The target is the bifunctional protein PyrR from Pseudomonas fluorescens.

Target sequence: MSLPNPAALISQMAADLNAHLAQRAISEPRFIGIRTGGVWVAQALLEALGSDSPLGTLDVSFYRDDFSQNGLHPQVRPSELPFEIEGQHLVLIDDVLMSGRTIRAALNELFDYGRPASVTLVCLLDLNAAELPIRPNVVGATLSLAAHERVKLSGPAPLQLELQDLAL

Starting binder sequence: GEEYYYLFYKEDGGVYQYDYNTGEETFLADVKDSKQFDKLMLNYVLDLMEEYAEKGNYYFELDFDSDPEDLNPVEAIFYEDDDDN

All structures and outcomes below are computed predictions, plausible but not verified by measurement.

## Variant 1: K39Y

The starting binder is the first parent, the design that is edited and used for comparison. K39Y replaces its Lys39, in helix 1, which forms a salt bridge with target Asp112, hydrogen-bonds to the Asn108 backbone and lies against Phe111. Predicted affinity falls, and the parent stays. The variant cannot be placed reliably on the target, but losing the positive charge opposite Asp112 is a likely cause.

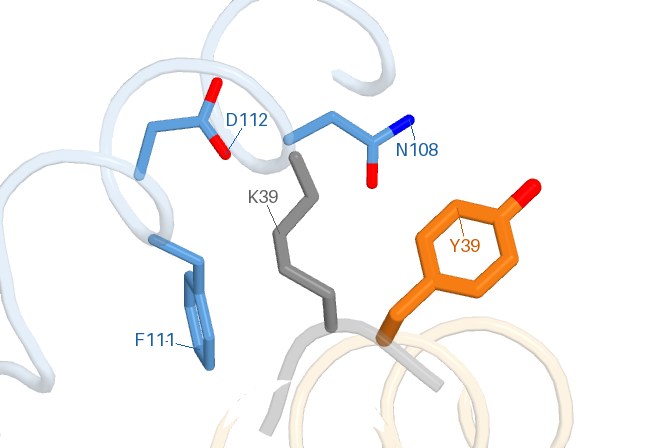
K39Y, with the old side chain in gray, the new one in orange, and target Asn108, Phe111 and Asp112 in blue. Throughout, dashed lines are the polar contacts of just the one model drawn; the text counts only contacts that most of the models share.

## Variant 2: L46K

L46K changes a helix 1 leucine that rests on target Arg104. The variant comes out far behind in the prediction and is dropped. Its binding mode is uncertain; lysine probably trades a nonpolar contact for repulsion from the arginine.

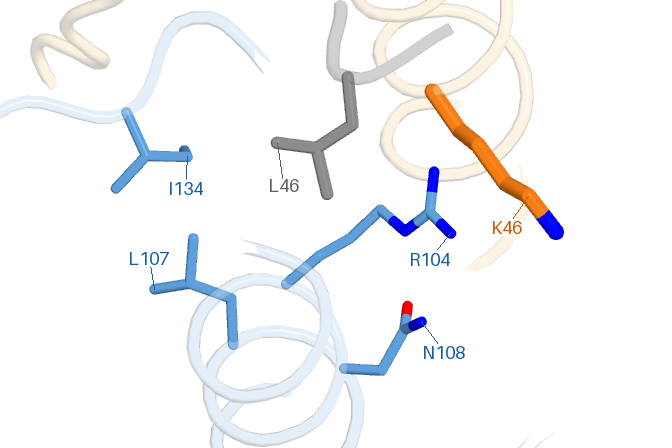
L46K beside target Arg104, Leu107, Asn108 and Ile134.

## Variant 3: N43Q/N72P

N43Q/N72P alters binder Asn43, which hydrogen-bonds from helix 1 to target Arg104 and Asn108, and loop residue Asn72, which has no stable contact. The modelled interface deteriorates, so neither edit is kept. No dependable pose emerges. The longer glutamine may misplace its amide, or proline may strain the loop.

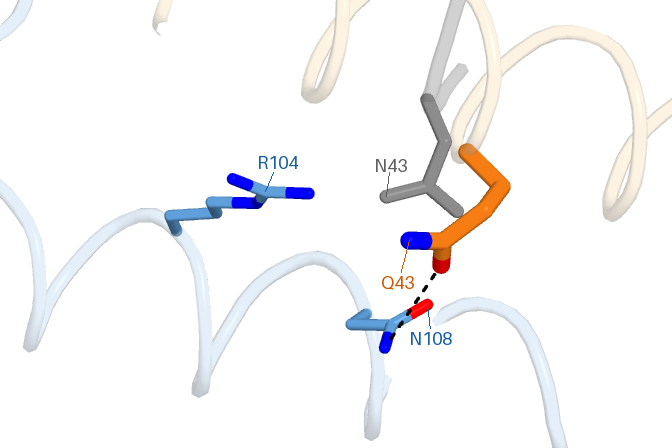
N43Q with target Arg104 and Asn108.

## Variant 4: D38Y/M41D

Both edits of D38Y/M41D lie in helix 1, where Asp38 pairs with target Arg115 and touches Phe111, and binder Met41 grazes Arg115. Predicted affinity falls and the parent stands. The variant's placement is unreliable, but the new aspartate apparently fails to make up for the one removed.

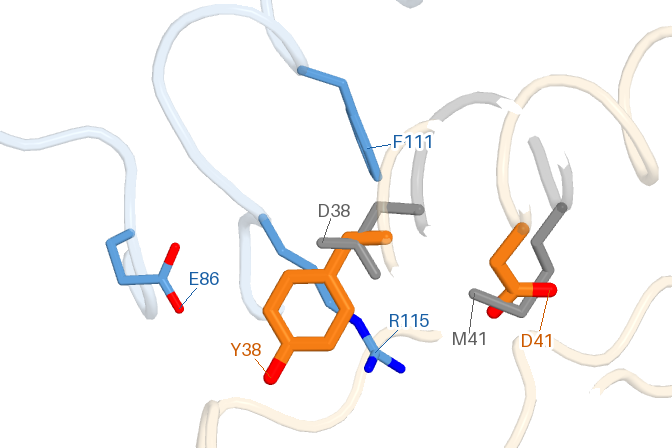
D38Y/M41D near target Glu86, Phe111 and Arg115.

## Variant 5: D38F/E61W/D65E

D38F/E61W/D65E replaces the same aspartate and two loop residues, Glu61 and Asp65, which lightly touch target Arg24 and Ala117, respectively. The modelled interface deteriorates sharply, and the edits are discarded. The geometry is unresolved. Phenylalanine cannot form a salt bridge with target Arg115, though the loop edits may also contribute.

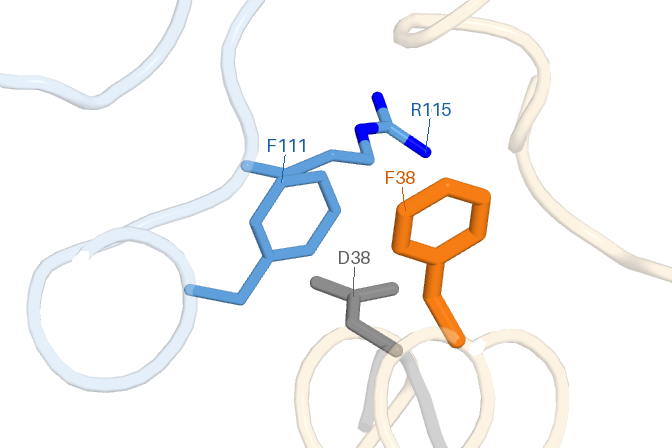
D38F with target Phe111 and Arg115.

## Variant 6: D38H/A53R/L62Q

D38H/A53R/L62Q changes binder Asp38 along with helix residue Ala53, which sits against target Pro133, and loop residue Leu62, which grazes target Leu107. Predicted affinity falls steeply, leaving the parent in place. No trustworthy pose results. Losing the acid and making two nonpolar positions polar could each be costly; no variant changes Asp38 alone.

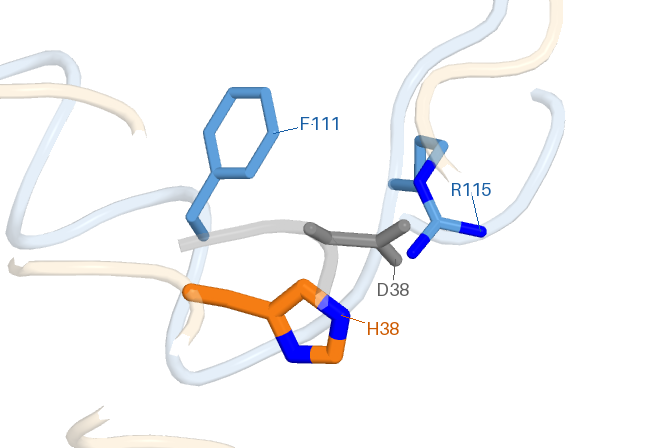
D38H with target Phe111 and Arg115.

## Variant 7: S34K/F60V/D65E

S34K/F60V/D65E involves Ser34 in helix 1, which has no lasting contact, and loop residues Phe60, lying on target Pro133, and Asp65, just reaching target Ala117. The variant comes out ahead in the prediction and becomes the parent.

Lys34 forms a salt bridge with target Glu86, although it also nears the like-charged Arg115. Val60 loses the proline contact, and Glu65 brushes target Arg115. The new charge pair is a plausible source of the gain, but its effect is not isolated.

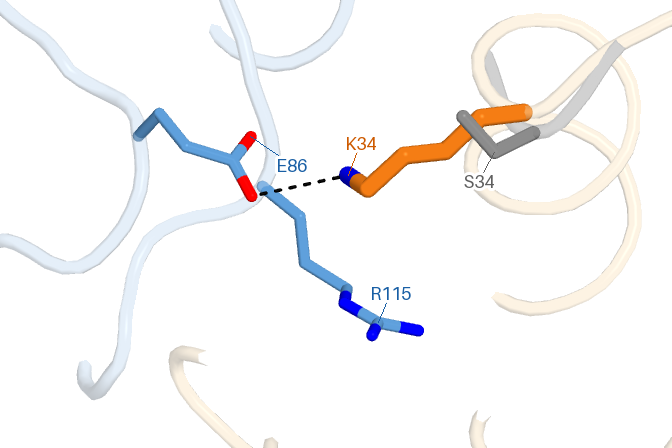
S34K with target Glu86 and Arg115.

## Variant 8: K34H/N43Y/V74F

K34H/N43Y/V74F replaces the lysine paired with target Glu86, the asparagine bonded to target Arg104 and Asn108, and a strand 4 valine resting on target Arg115. Predicted affinity falls by a wide margin, and the parent is retained. Without a reliable pose, a weakened charge pair and crowding by either aromatic ring all remain possible causes.

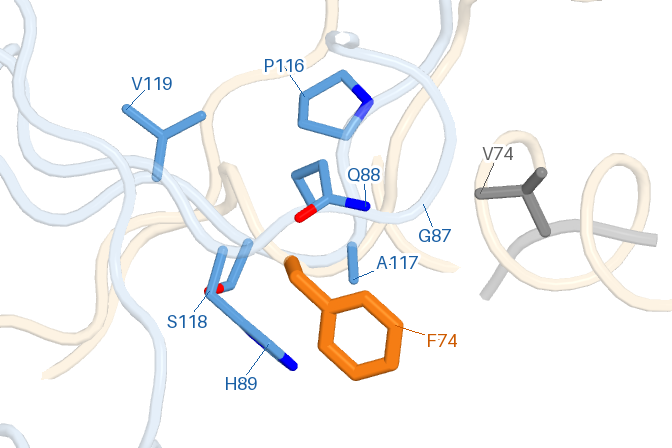
V74F laid onto the parent's pose, near target His89, Pro116, Ala117, Ser118 and Val119.

## Variant 9: E11K

E11K reverses the charge of a strand 1 residue with no persistent target contact. The modelled interface improves, and the edit is carried forward. Lys11 makes no stable contact either. Elsewhere, binder Glu50 gains a salt bridge with target Arg101, and binder Val60 and Phe64 gain backbone hydrogen bonds to target Pro133 and Arg115, respectively. The effect appears indirect, perhaps through the binder's charge distribution.

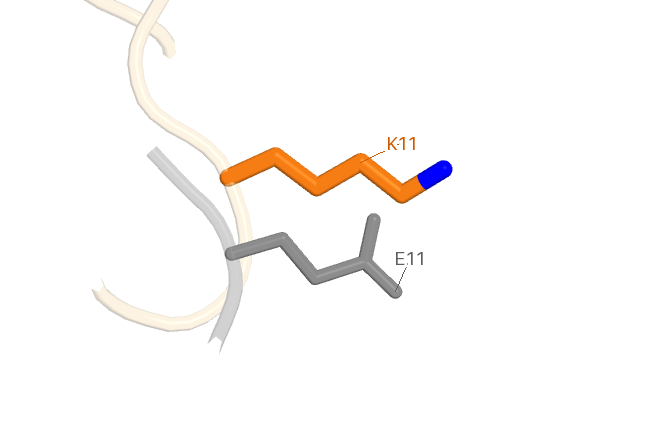
E11K, with no target residue close enough to draw.

## Variant 10: K39T/E65Y

K39T/E65Y alters the helix lysine that engages target Asn108, Phe111 and Asp112, and a loop glutamate skimming target Ala117. The variant comes out behind in the prediction and is set aside. Thr39 holds no steady contact, while Tyr65 gains a backbone hydrogen bond to target Arg115 as binder Phe64 loses its own. Together with K39Y, this suggests that position 39 needs both reach and positive charge.

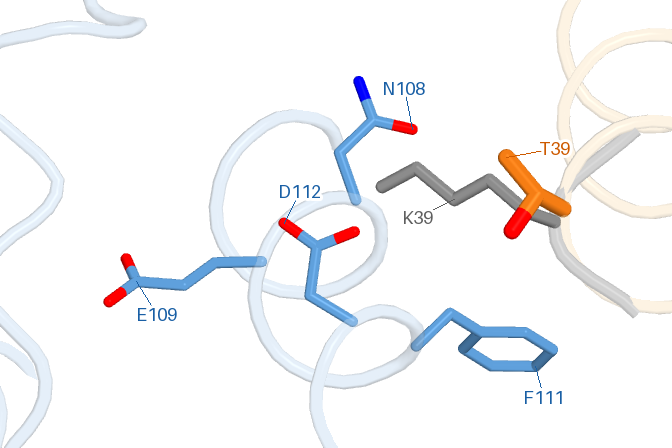
K39T with target Asn108, Glu109, Phe111 and Asp112.

## Variant 11: Y58W

Y58W enlarges a loop tyrosine in marginal contact with target Pro133. Predicted affinity falls, so tyrosine stays. Trp58 only grazes target Pro133 and Arg135, while binder Phe78 leaves Pro133 and binder Glu50 loses target Arg101. The larger ring may unsettle nearby packing.

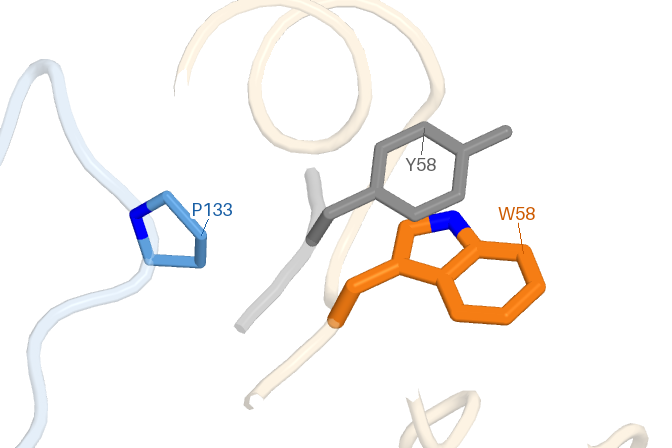
Y58W beside target Pro133.

## Variant 12: P73W

P73W replaces a loop proline whose backbone hydrogen-bonds to target Arg115. The modelled interface deteriorates, and the edit is dropped. Trp73 keeps that bond, but neighboring Asn72 loses its backbone bond to the same arginine. Proline's rigidity probably helps shape this loop.

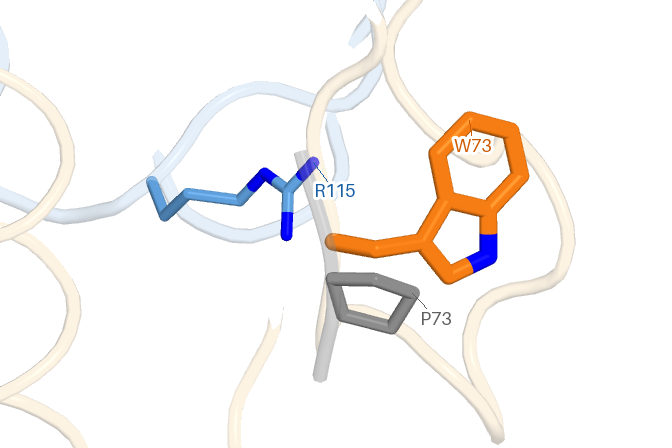
P73W beside target Arg115.

## Variant 13: V15L/D33S/Y58W

V15L/D33S/Y58W changes Val15 in strand 2 and Asp33 in a loop, neither in steady contact, plus the tyrosine bordering target Pro133. In the prediction the variant comes out behind, and the parent remains. None of the new residues engages the target. Binder Asn43 gains a hydrogen bond to target Asn108, but Glu50 again loses target Arg101. Y58W, unfavorable alone, could account for the result.

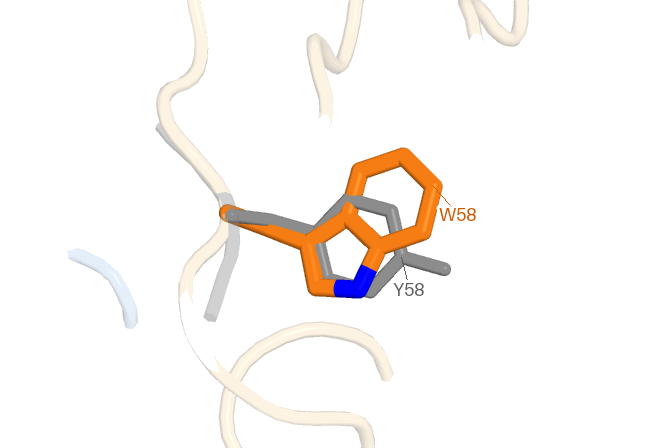
Y58W, with the parent laid onto the new pose and no target residue near enough to draw.

## Variant 14: Y58L

Y58L removes the aromatic ring at the edge of target Pro133. The modelled interface deteriorates severely, and the edit is discarded. Leu58 makes no stable contact and the pose shifts, with binder Glu50, Val60 and Phe64 losing the bonds gained in variant 9. Since tryptophan also fares poorly, tyrosine may be particularly suited to supporting this loop.

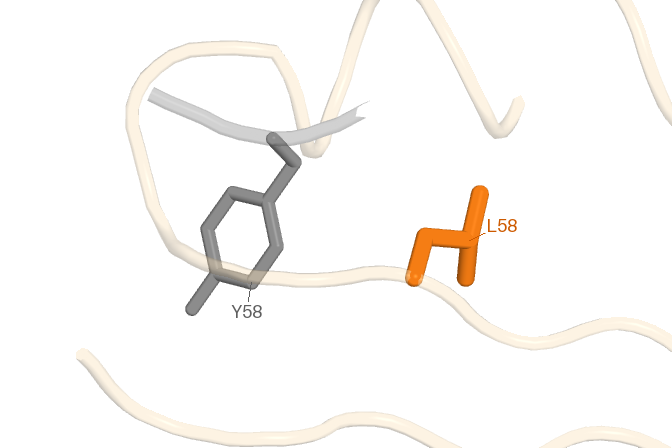
Y58L, with the parent overlaid on the new pose and no target residue in range.

## Variant 15: V60E

V60E puts an acid in place of the loop valine that now rests on target Pro133 and bonds to its backbone. Predicted affinity falls, and valine is retained. Glu60 instead makes a backbone hydrogen bond to target Asn137, and binder Phe64 loses its packing against target Ala117. A charged side chain probably suits the nonpolar proline surface poorly.

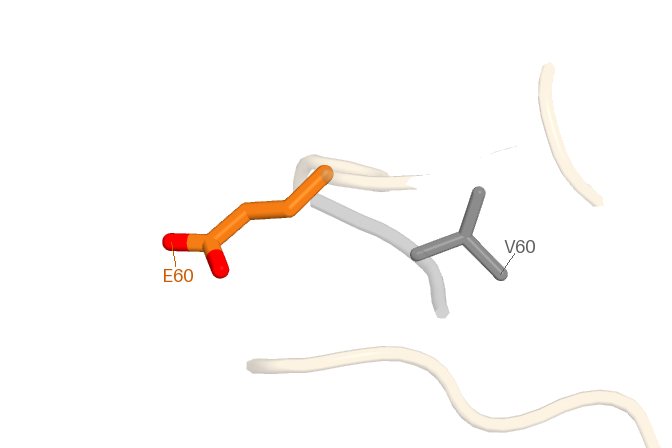
V60E, with the parent laid onto the new pose and no target residue drawn.

## Variant 16: V74E

V74E changes the strand 4 valine, which in this parent only brushes target Arg115. The variant comes out far behind in the prediction and is not kept. Glu74 forms no salt bridge with the arginine; binder Tyr59 leaves target Arg135, and Val60 loses its backbone bond to target Pro133. A charge here may disturb the binder's own packing.

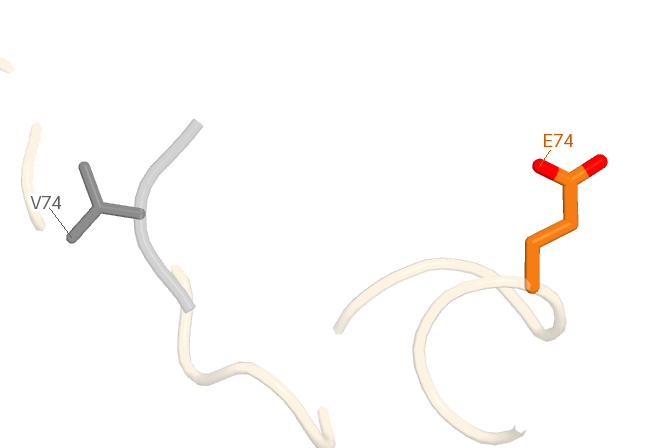
V74E, with the parent overlaid on the new pose and no target residue drawn.

## Variant 17: V15L/A76V

V15L/A76V enlarges nonpolar residues in strands 2 and 4, neither in steady contact with the target. Predicted affinity rises strongly, and both edits are kept.

The new side chains still make no stable target contact, but binder Leu62 now packs against target Leu107 and forms a backbone hydrogen bond with Val119. Some contacts lapse, including the bond from binder Lys39 to the target's Asn108 backbone. Fuller internal packing may reposition the loop, although neither edit is tested alone.

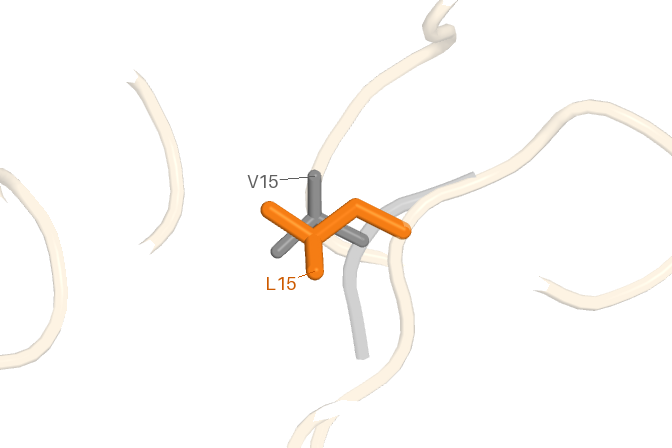
V15L, with no target residue close enough to draw.

## Final design and target preferences

Variant 17 is the best overall. It carries E11K/V15L/S34K/F60V/D65E/A76V and comes out far ahead of the start in the prediction, with a confidently modelled interface.

Final binder sequence: GEEYYYLFYKKDGGLYQYDYNTGEETFLADVKDKKQFDKLMLNYVLDLMEEYAEKGNYYVELDFESDPEDLNPVEVIFYEDDDDN

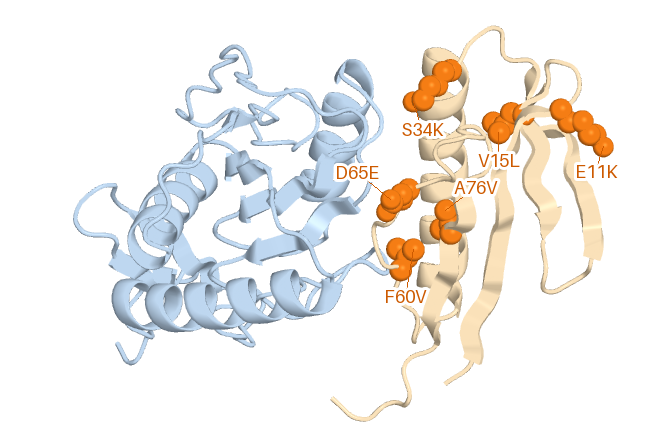
The final complex, with the target pale blue, the binder pale orange and side chains that differ from the start as orange spheres.

The predictions favor a helix with complementary charges around a nonpolar center. Binder Lys34, Asp38, Lys39 and Glu50 pair with target Glu86, Arg115, Asp112 and Arg104, respectively. Leu42 covers target Leu107 and Phe111, Leu46 lies along target Arg104, and Met49 meets target Pro133 and Ile134.

They also favor a loop that bonds to the target's backbone, with binder Val60 at Pro133, Leu62 at Val119, and Phe64 and Glu65 at Ala117. Nonpolar Leu62 and aromatic Tyr59 and Phe64 add packing, while the acids Glu61 and Asp81 pair with target Arg24 and Arg135. Behind these contacts, the preferred binder has Lys11, Tyr58, Pro73 and aliphatic residues at 15, 74 and 76.

The predictions disfavor removing the charge at binder position 39, and probably at 38, placing lysine at 46 or glutamate at 60 or 74, and substituting tryptophan at 58 or 73 or leucine at 58.